The target is Gp35 from unclassified Caudoviricetes.

Target sequence: MPRKSEGAGSKLPPFFDRQKFLHQTRNMTQMEVAEVIGKSQSYISYIKSGKVEILTNDVTPLINQGFGRAEDYINEKYL

Starting nanobody, numbered sequentially along the chain: EVQLVESGGGVVQPGGSLRLSCVASRIISGLGAMAWYRQTPGNQRDWLATILRSGNTNYADSVKGRFTVSRDNAKNTVYLQMNSLRPEDTALYYCRDVVKNYWGQGTLVTVSS

This is the structural model for those sequences.
């Protein structure tokens, strides 16, 4: 499977849902989210704006620190 | 680079309380997200609690209501207040710097009658 790096709209919906991600991190600052997932604050901004697709490596650290479970991030189409 | 030292472990009877401390050194910009874990022989480290830079906290279900994590940023210290201790809480307790993924050496808690 190709990595989601094409830049244009994908044929399939993303595996992780952006709005669910924002909900699960709603009580965290952008810096705190970046710290927990091991990314930059600009990466979090790109998630918020939809410029990057949310990956397993972005979600797993949040789950590991008690911010939701896997199903709380997954696009409803895949549940 | 951060160095973490846990302390406050010991032997306590069931129903008792202990307060663990985790002191961080060589911190220039203060502590970010910090977490407590515990480990029994032959098992993986179990996550217990996380405290964010803001002071916001999350807990594992197994300790919720009994354990409280807190921080004192002026002292670069994180605490774990453990109440209503049970024999199954016997373990080696670790603090972790979540951002840098550094671990302390652990402090032993034994809950035994």

All structures and binding outcomes described here are computational predictions, not measurements.

The first variant carries Asn58→Tyr in the binder's CDR2, where the asparagine hydrogen-bonds to the backbone of target Gln65 and rests against Gly66 and Phe67. According to the prediction, it binds far worse than the starting nanobody, which remains the working design. No reliable complex emerges, perhaps because a rigid aromatic ring fits poorly so close to the target backbone.

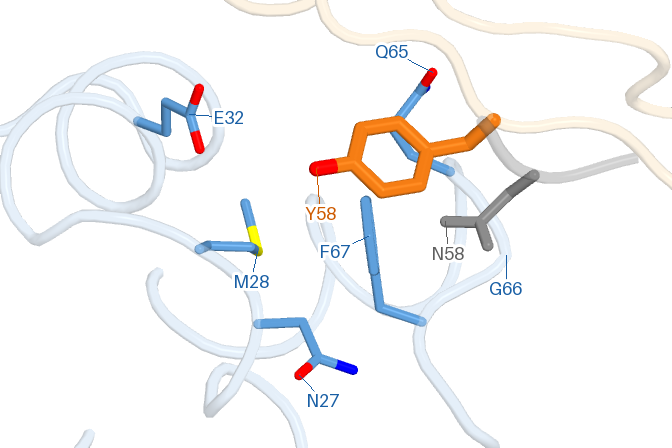
Asn58→Tyr, with the old side chain gray, the new one orange, and target Asn27, Met28, Glu32, Gln65, Gly66 and Phe67 blue. These views use one predicted model apiece and draw its polar contacts as dashes; the discussion ignores those that don't recur across predictions.

Leu52→Trp enlarges a CDR2 residue that nestles against target Met28, Glu32 and Phe67. The variant probably binds much worse, by the model's estimate. Its position on the target is uncertain; the indole may be too large for this partly hydrophobic patch.

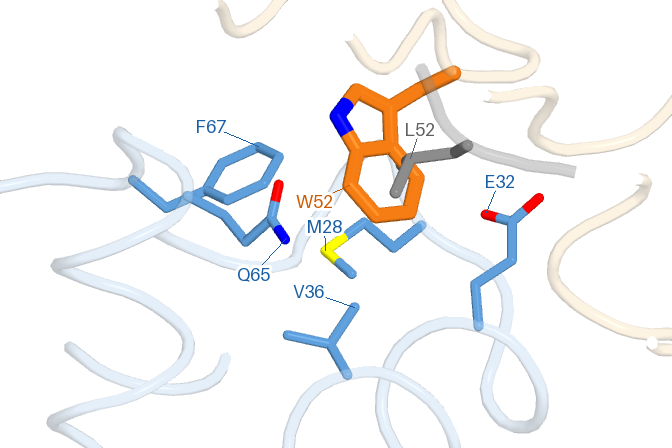
Leu52→Trp beside target Met28, Glu32, Val36, Gln65 and Phe67.

Leu52→Ser and Arg53→Ile replace the same leucine and its CDR2 neighbor, which forms a salt bridge with target Glu35. Introducing both sharply lowers the predicted affinity. The nanobody finds no convincing placement, plausibly because it gives up hydrophobic packing and a charge pair at once.

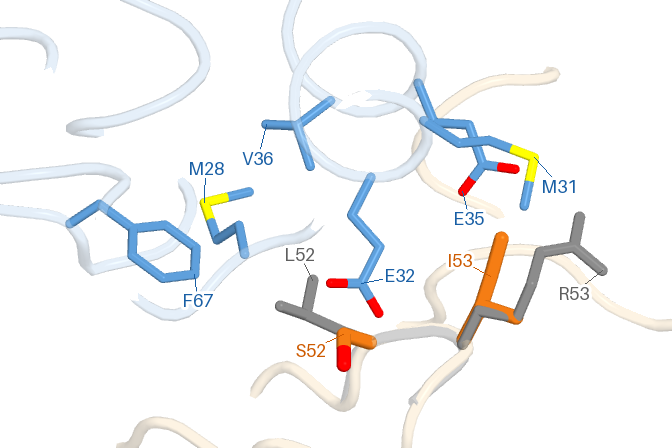
Leu52→Ser and Arg53→Ile, overlaid on the earlier pose, with target Met28, Met31, Glu32, Glu35, Val36 and Phe67.

Leu52→Glu puts an acid where the leucine meets target Met28, Glu32 and Phe67. Following this replacement, computed binding is greatly reduced. The complex is poorly defined, and a carboxylate would likely be repelled by Glu32 and ill suited to the two nonpolar side chains.

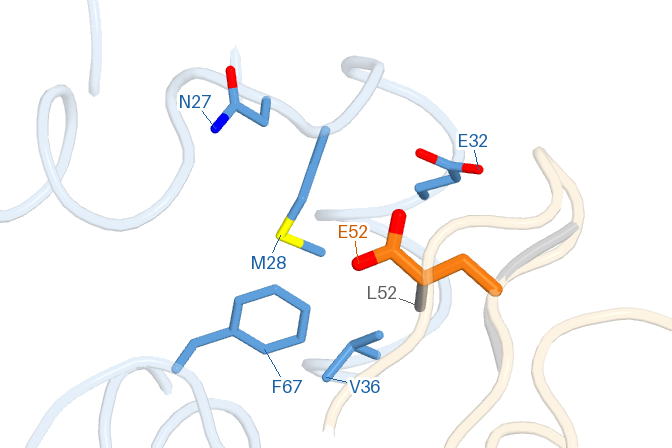
Leu52→Glu, overlaid on the earlier pose, with target Asn27, Met28, Glu32, Val36 and Phe67.

Thr50→Val and Leu52→Tyr alter that leucine along with a CDR2 threonine that touches and hydrogen-bonds to target Gln65. The pair is expected to weaken binding severely. No dependable contacts can be assigned, and the missing threonine hydroxyl, the bulky ring or both could be responsible.

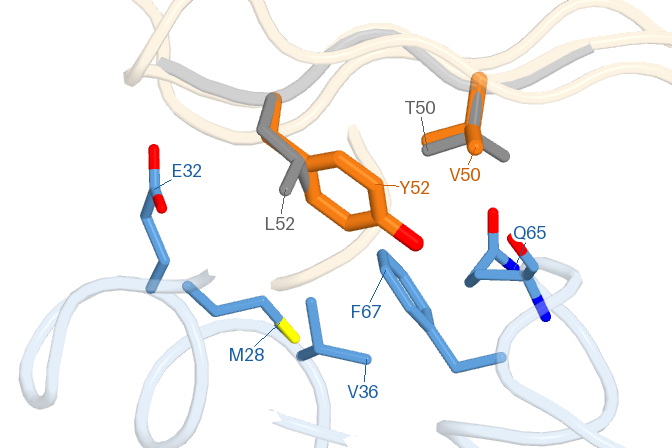
Thr50→Val and Leu52→Tyr, overlaid on the earlier pose, with target Met28, Glu32, Val36, Gln65 and Phe67.

Ser54→Thr in CDR2 comes with Arg96→Asp in CDR3. The serine hydrogen-bonds to target Glu32 through both backbone and side chain, while the arginine only grazes target Gln65. The combination appears to have essentially no effect on predicted binding and is not kept. Thr54 touches Glu32 and hydrogen-bonds to it but lacks the backbone bond, and Asp96 makes no lasting contact. Each replacement could be neutral, or their effects could cancel.

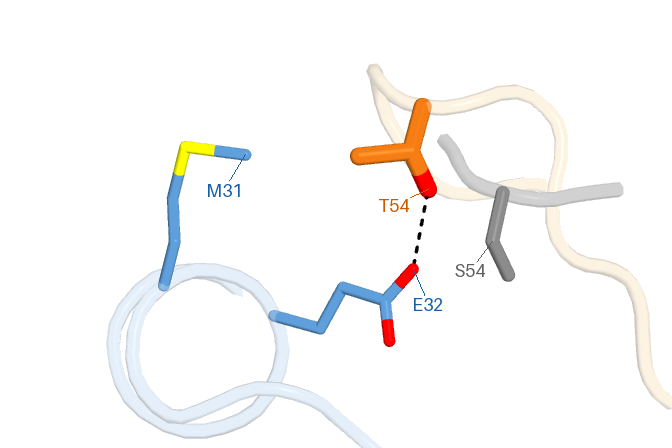
Ser54→Thr beside target Met31 and Glu32.

Ser54→Tyr exchanges the serine bonded to target Glu32 for an aromatic residue. According to the prediction, this variant binds better, and it becomes the working design. Tyr54 keeps the backbone hydrogen bond and lies across target Thr29, Met31 and Glu32, while binder Arg53 gains packing against target Glu35. The broader contact probably outweighs the lost side-chain bond.

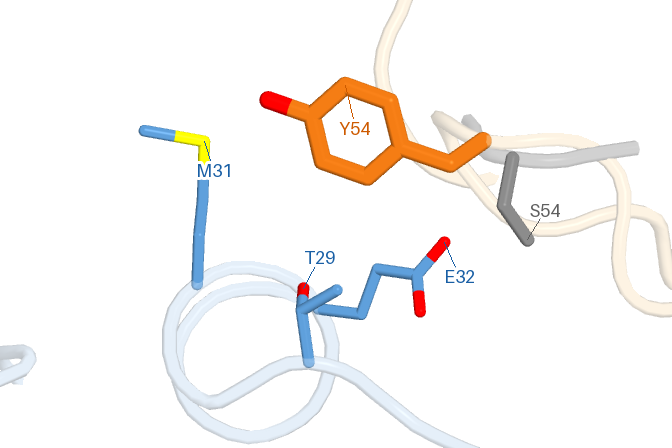
Ser54→Tyr beside target Thr29, Met31 and Glu32.

Thr50→Val and Arg53→Ser remove the hydroxyl bonded to target Gln65 and the charge paired with target Glu35. Judging by the model, the variant probably binds far worse. The nanobody shifts: Val50 merely touches Gln65, Ser53 hydrogen-bonds to Glu35 through backbone and side chain, and Tyr54 leaves target Thr29. The new neutral bonds seem unable to repay these combined losses.

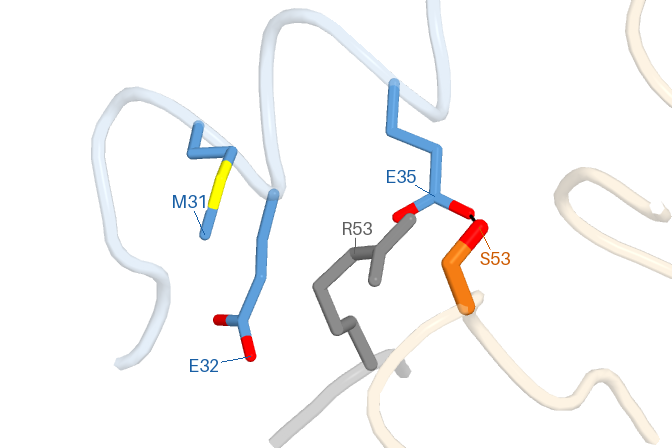
Arg53→Ser beside target Met31, Glu32 and Glu35.

Arg53→Tyr changes only the arginine that lies against target Glu35 and pairs with its charge. Introducing it lowers the computed affinity steeply. No trustworthy arrangement results, suggesting that a neutral ring cannot stand in for a flexible cation beside this acid.

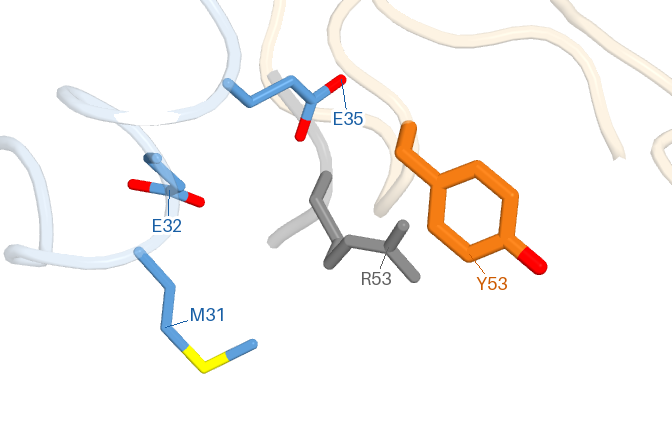
Arg53→Tyr beside target Met31, Glu32 and Glu35.

Val98→Thr swaps a methyl for a hydroxyl in a CDR3 residue that contacts target Gln65. Following the replacement, predicted binding is much reduced. Thr98 hydrogen-bonds to the backbone of target Glu35 but no longer rests on Gln65. Since the two side chains are similar in shape, nonpolar packing seems worth more here than the added bond.

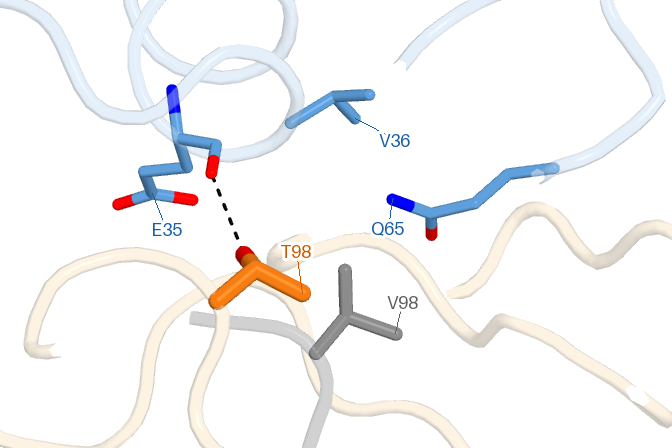
Val98→Thr beside target Glu35, Val36 and Gln65.

Thr50→Ile replaces the threonine bonded to target Gln65 with a larger, nonpolar residue. It is expected to weaken binding greatly. The binder cannot be placed with confidence, perhaps because isoleucine crowds the glutamine while offering its amide no partner.

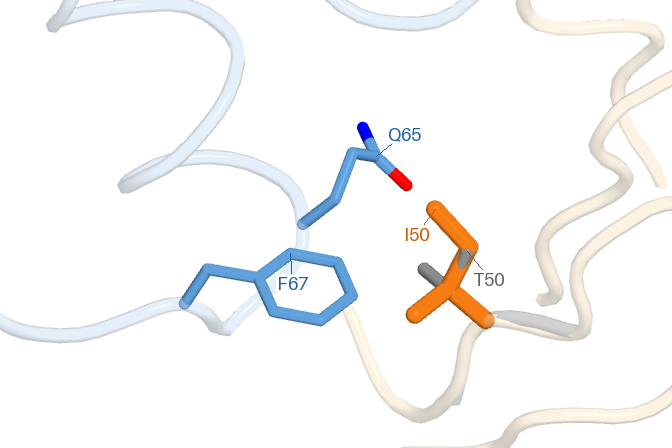
Thr50→Ile, overlaid on the earlier pose, with target Gln65 and Phe67.

Val99→Ala trims a CDR3 side chain that leans on target Glu35. It appears to improve modelled binding and joins Tyr54 in the working design. Ala99 still touches Glu35, binder Asn58 gains a hydrogen bond to the backbone of target Gly66, and Tyr54 loses contact with target Met31. The smaller residue may let the nanobody settle more favorably.

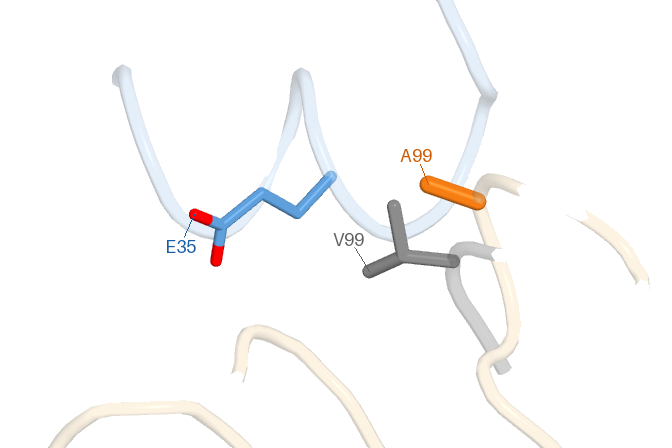
Val99→Ala beside target Glu35.

Tyr54→Lys and Asn58→Leu change two CDR2 residues. The tyrosine contacts target Thr29 and Glu32, bonding to the latter through its backbone, and the asparagine bonds to the target backbone at Gln65 and Gly66 while touching Gly66 and Phe67. According to the prediction, the variant binds far worse than the working design. Without a credible complex the cause is unclear, though leucine could leave polar backbone groups unsatisfied.

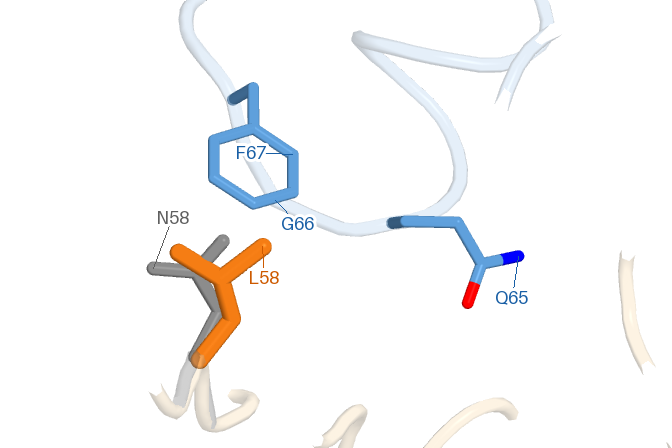
Asn58→Leu, overlaid on the earlier pose, with target Gln65, Gly66 and Phe67.

Val98→Phe enlarges the CDR3 valine, which now sits against target Val36 and Gln65. The variant probably binds much worse, as modelled. Phe98 touches the same residues, and the backbone of binder Ala33 gains a hydrogen bond to target Glu35, but binder Asn58 loses its bond to target Gly66. The ring may push the interface out of its preferred fit.

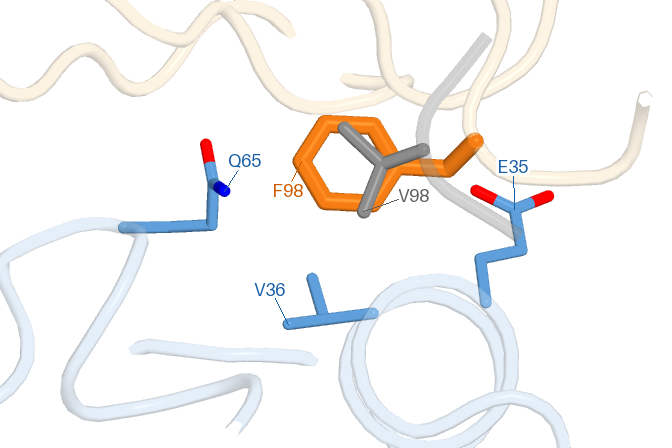
Val98→Phe beside target Glu35, Val36 and Gln65.

Ala35→Lys in CDR1 accompanies Leu52→Ile. The alanine scarcely reaches target Gln65, whereas the leucine contacts target Met28, Glu32 and Phe67. Introducing the pair strongly lowers the predicted affinity. The binding geometry is unresolved; a long, charged side chain in a confined space or the altered branching at position 52 could each disturb it.

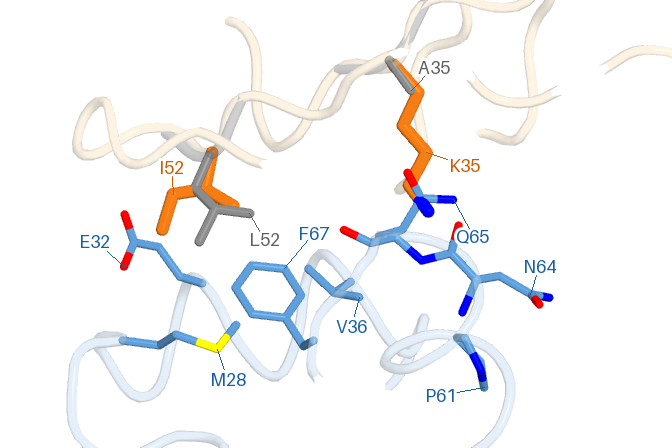
Ala35→Lys and Leu52→Ile, overlaid on the earlier pose, with target Met28, Glu32, Val36, Pro61, Asn64, Gln65 and Phe67.

Arg53→His shortens the residue that lies along target Met31 and Glu35 and forms a salt bridge with the latter. Following this replacement, computed binding is greatly reduced. No well-defined complex forms, likely because histidine is too short and too seldom charged to sustain the bridge.

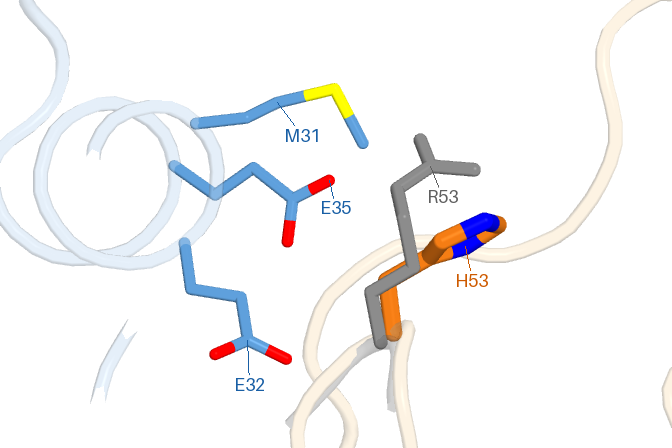
Arg53→His beside target Met31, Glu32 and Glu35.

Tyr54→Arg and Asn58→Lys put cations in place of the tyrosine on target Thr29 and Glu32 and the asparagine bonded to target Gln65 and Gly66. Together they are expected to improve binding, and both enter the working design. Arg54 preserves the tyrosine's contacts, adding a salt bridge with Glu32 and a hydrogen bond to the backbone of target Asn27. Lys58 gives up the asparagine's hydrogen bonds but stays against target Gly66 and Phe67. Binder Ala33 now touches target Glu35, and binder Thr50 bonds to the Gln65 backbone. The new charge pair plausibly helps, although neither replacement is tested alone.

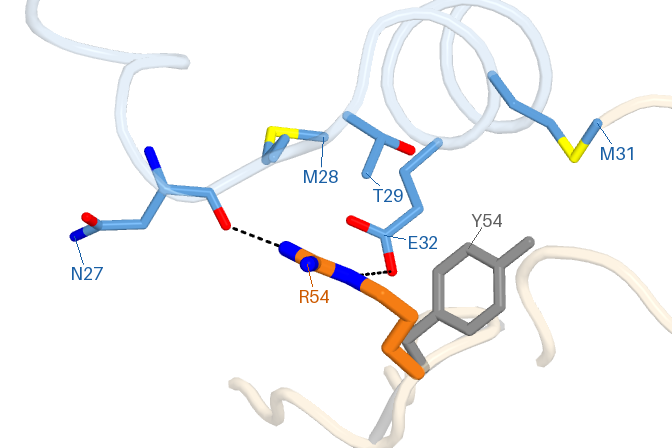
Tyr54→Arg beside target Asn27, Met28, Thr29, Met31 and Glu32.

Arg96→Ala truncates the CDR3 arginine that only brushes target Gln65. It appears to impair predicted binding severely. Ala96 has no stable target contact. Binder Leu52 leaves target Met28 and Phe67 for Glu35, the backbones of binder Ala33 and Arg53 bond to that glutamate, and Thr50 loses its bond to the Gln65 backbone. The effect seems indirect, and the contacts do not explain why aspartate at position 96 is tolerated in the earlier variant with Thr54.

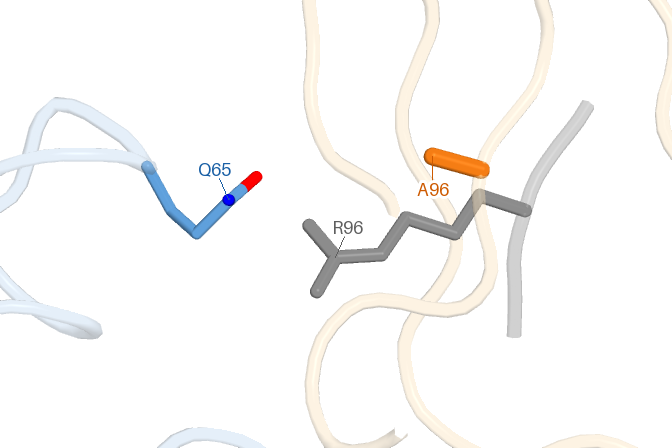
Arg96→Ala beside target Gln65.

Arg53→His, now with Arg54 alongside, replaces the arginine that touches target Met31 and pairs with target Glu35. According to the prediction, the variant binds far worse than the working design. His53 only skims target Met31 and Glu32, Arg54 loses its Asn27 bond and Glu32 salt bridge, and Thr50 loses its bond to the Gln65 backbone. Arg53 may therefore help hold the surrounding loop in place.

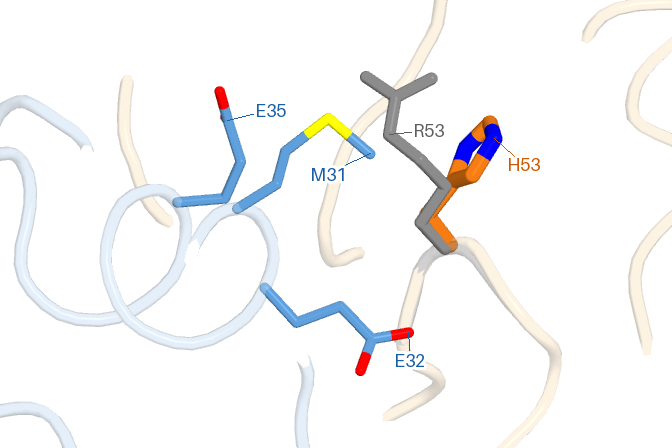
Arg53→His beside target Met31, Glu32 and Glu35.

The best design overall carries Ser54→Arg, Asn58→Lys and Val99→Ala. It is predicted to bind far better than the starting nanobody, with a confidently modelled interface.

Final sequence: EVQLVESGGGVVQPGGSLRLSCVASRIISGLGAMAWYRQTPGNQRDWLATILRRGNTKYADSVKGRFTVSRDNAKNTVYLQMNSLRPEDTALYYCRDVAKNYWGQGTLVTVSS

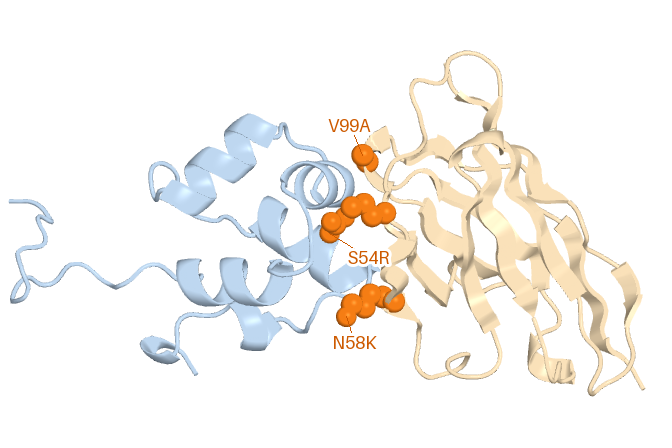
The final complex, with the target pale blue, the binder pale orange and side chains that differ from the start as orange spheres.

The predictions favor a binder whose CDR2 meets the acidic helix of Gp35 with long, positive side chains: Arg53 for target Glu35 and Arg54 for target Glu32. Position 54 also benefits from tyrosine, whereas every variant lacking Arg53 fares much worse. Beside these, the models prefer Leu52 against target Met28 and Phe67, and hydrogen-bonding partners around target Gln65, supplied by Thr50 and framework Tyr37 and Trp47. Position 58 covers target Gly66 and Phe67 with asparagine or, alongside Arg54, lysine. In CDR3 they favor compact nonpolar residues, with Val98 on target Val36 and Gln65, and Ala99 close enough to target Glu35 for a hydrogen bond between backbones.

The predictions argue against tryptophan or glutamate at binder position 52, histidine or tyrosine at 53, isoleucine at 50, tyrosine at 58, and added polarity or bulk at 98. They also disfavor alanine at 96, even though the arginine there hardly meets the target.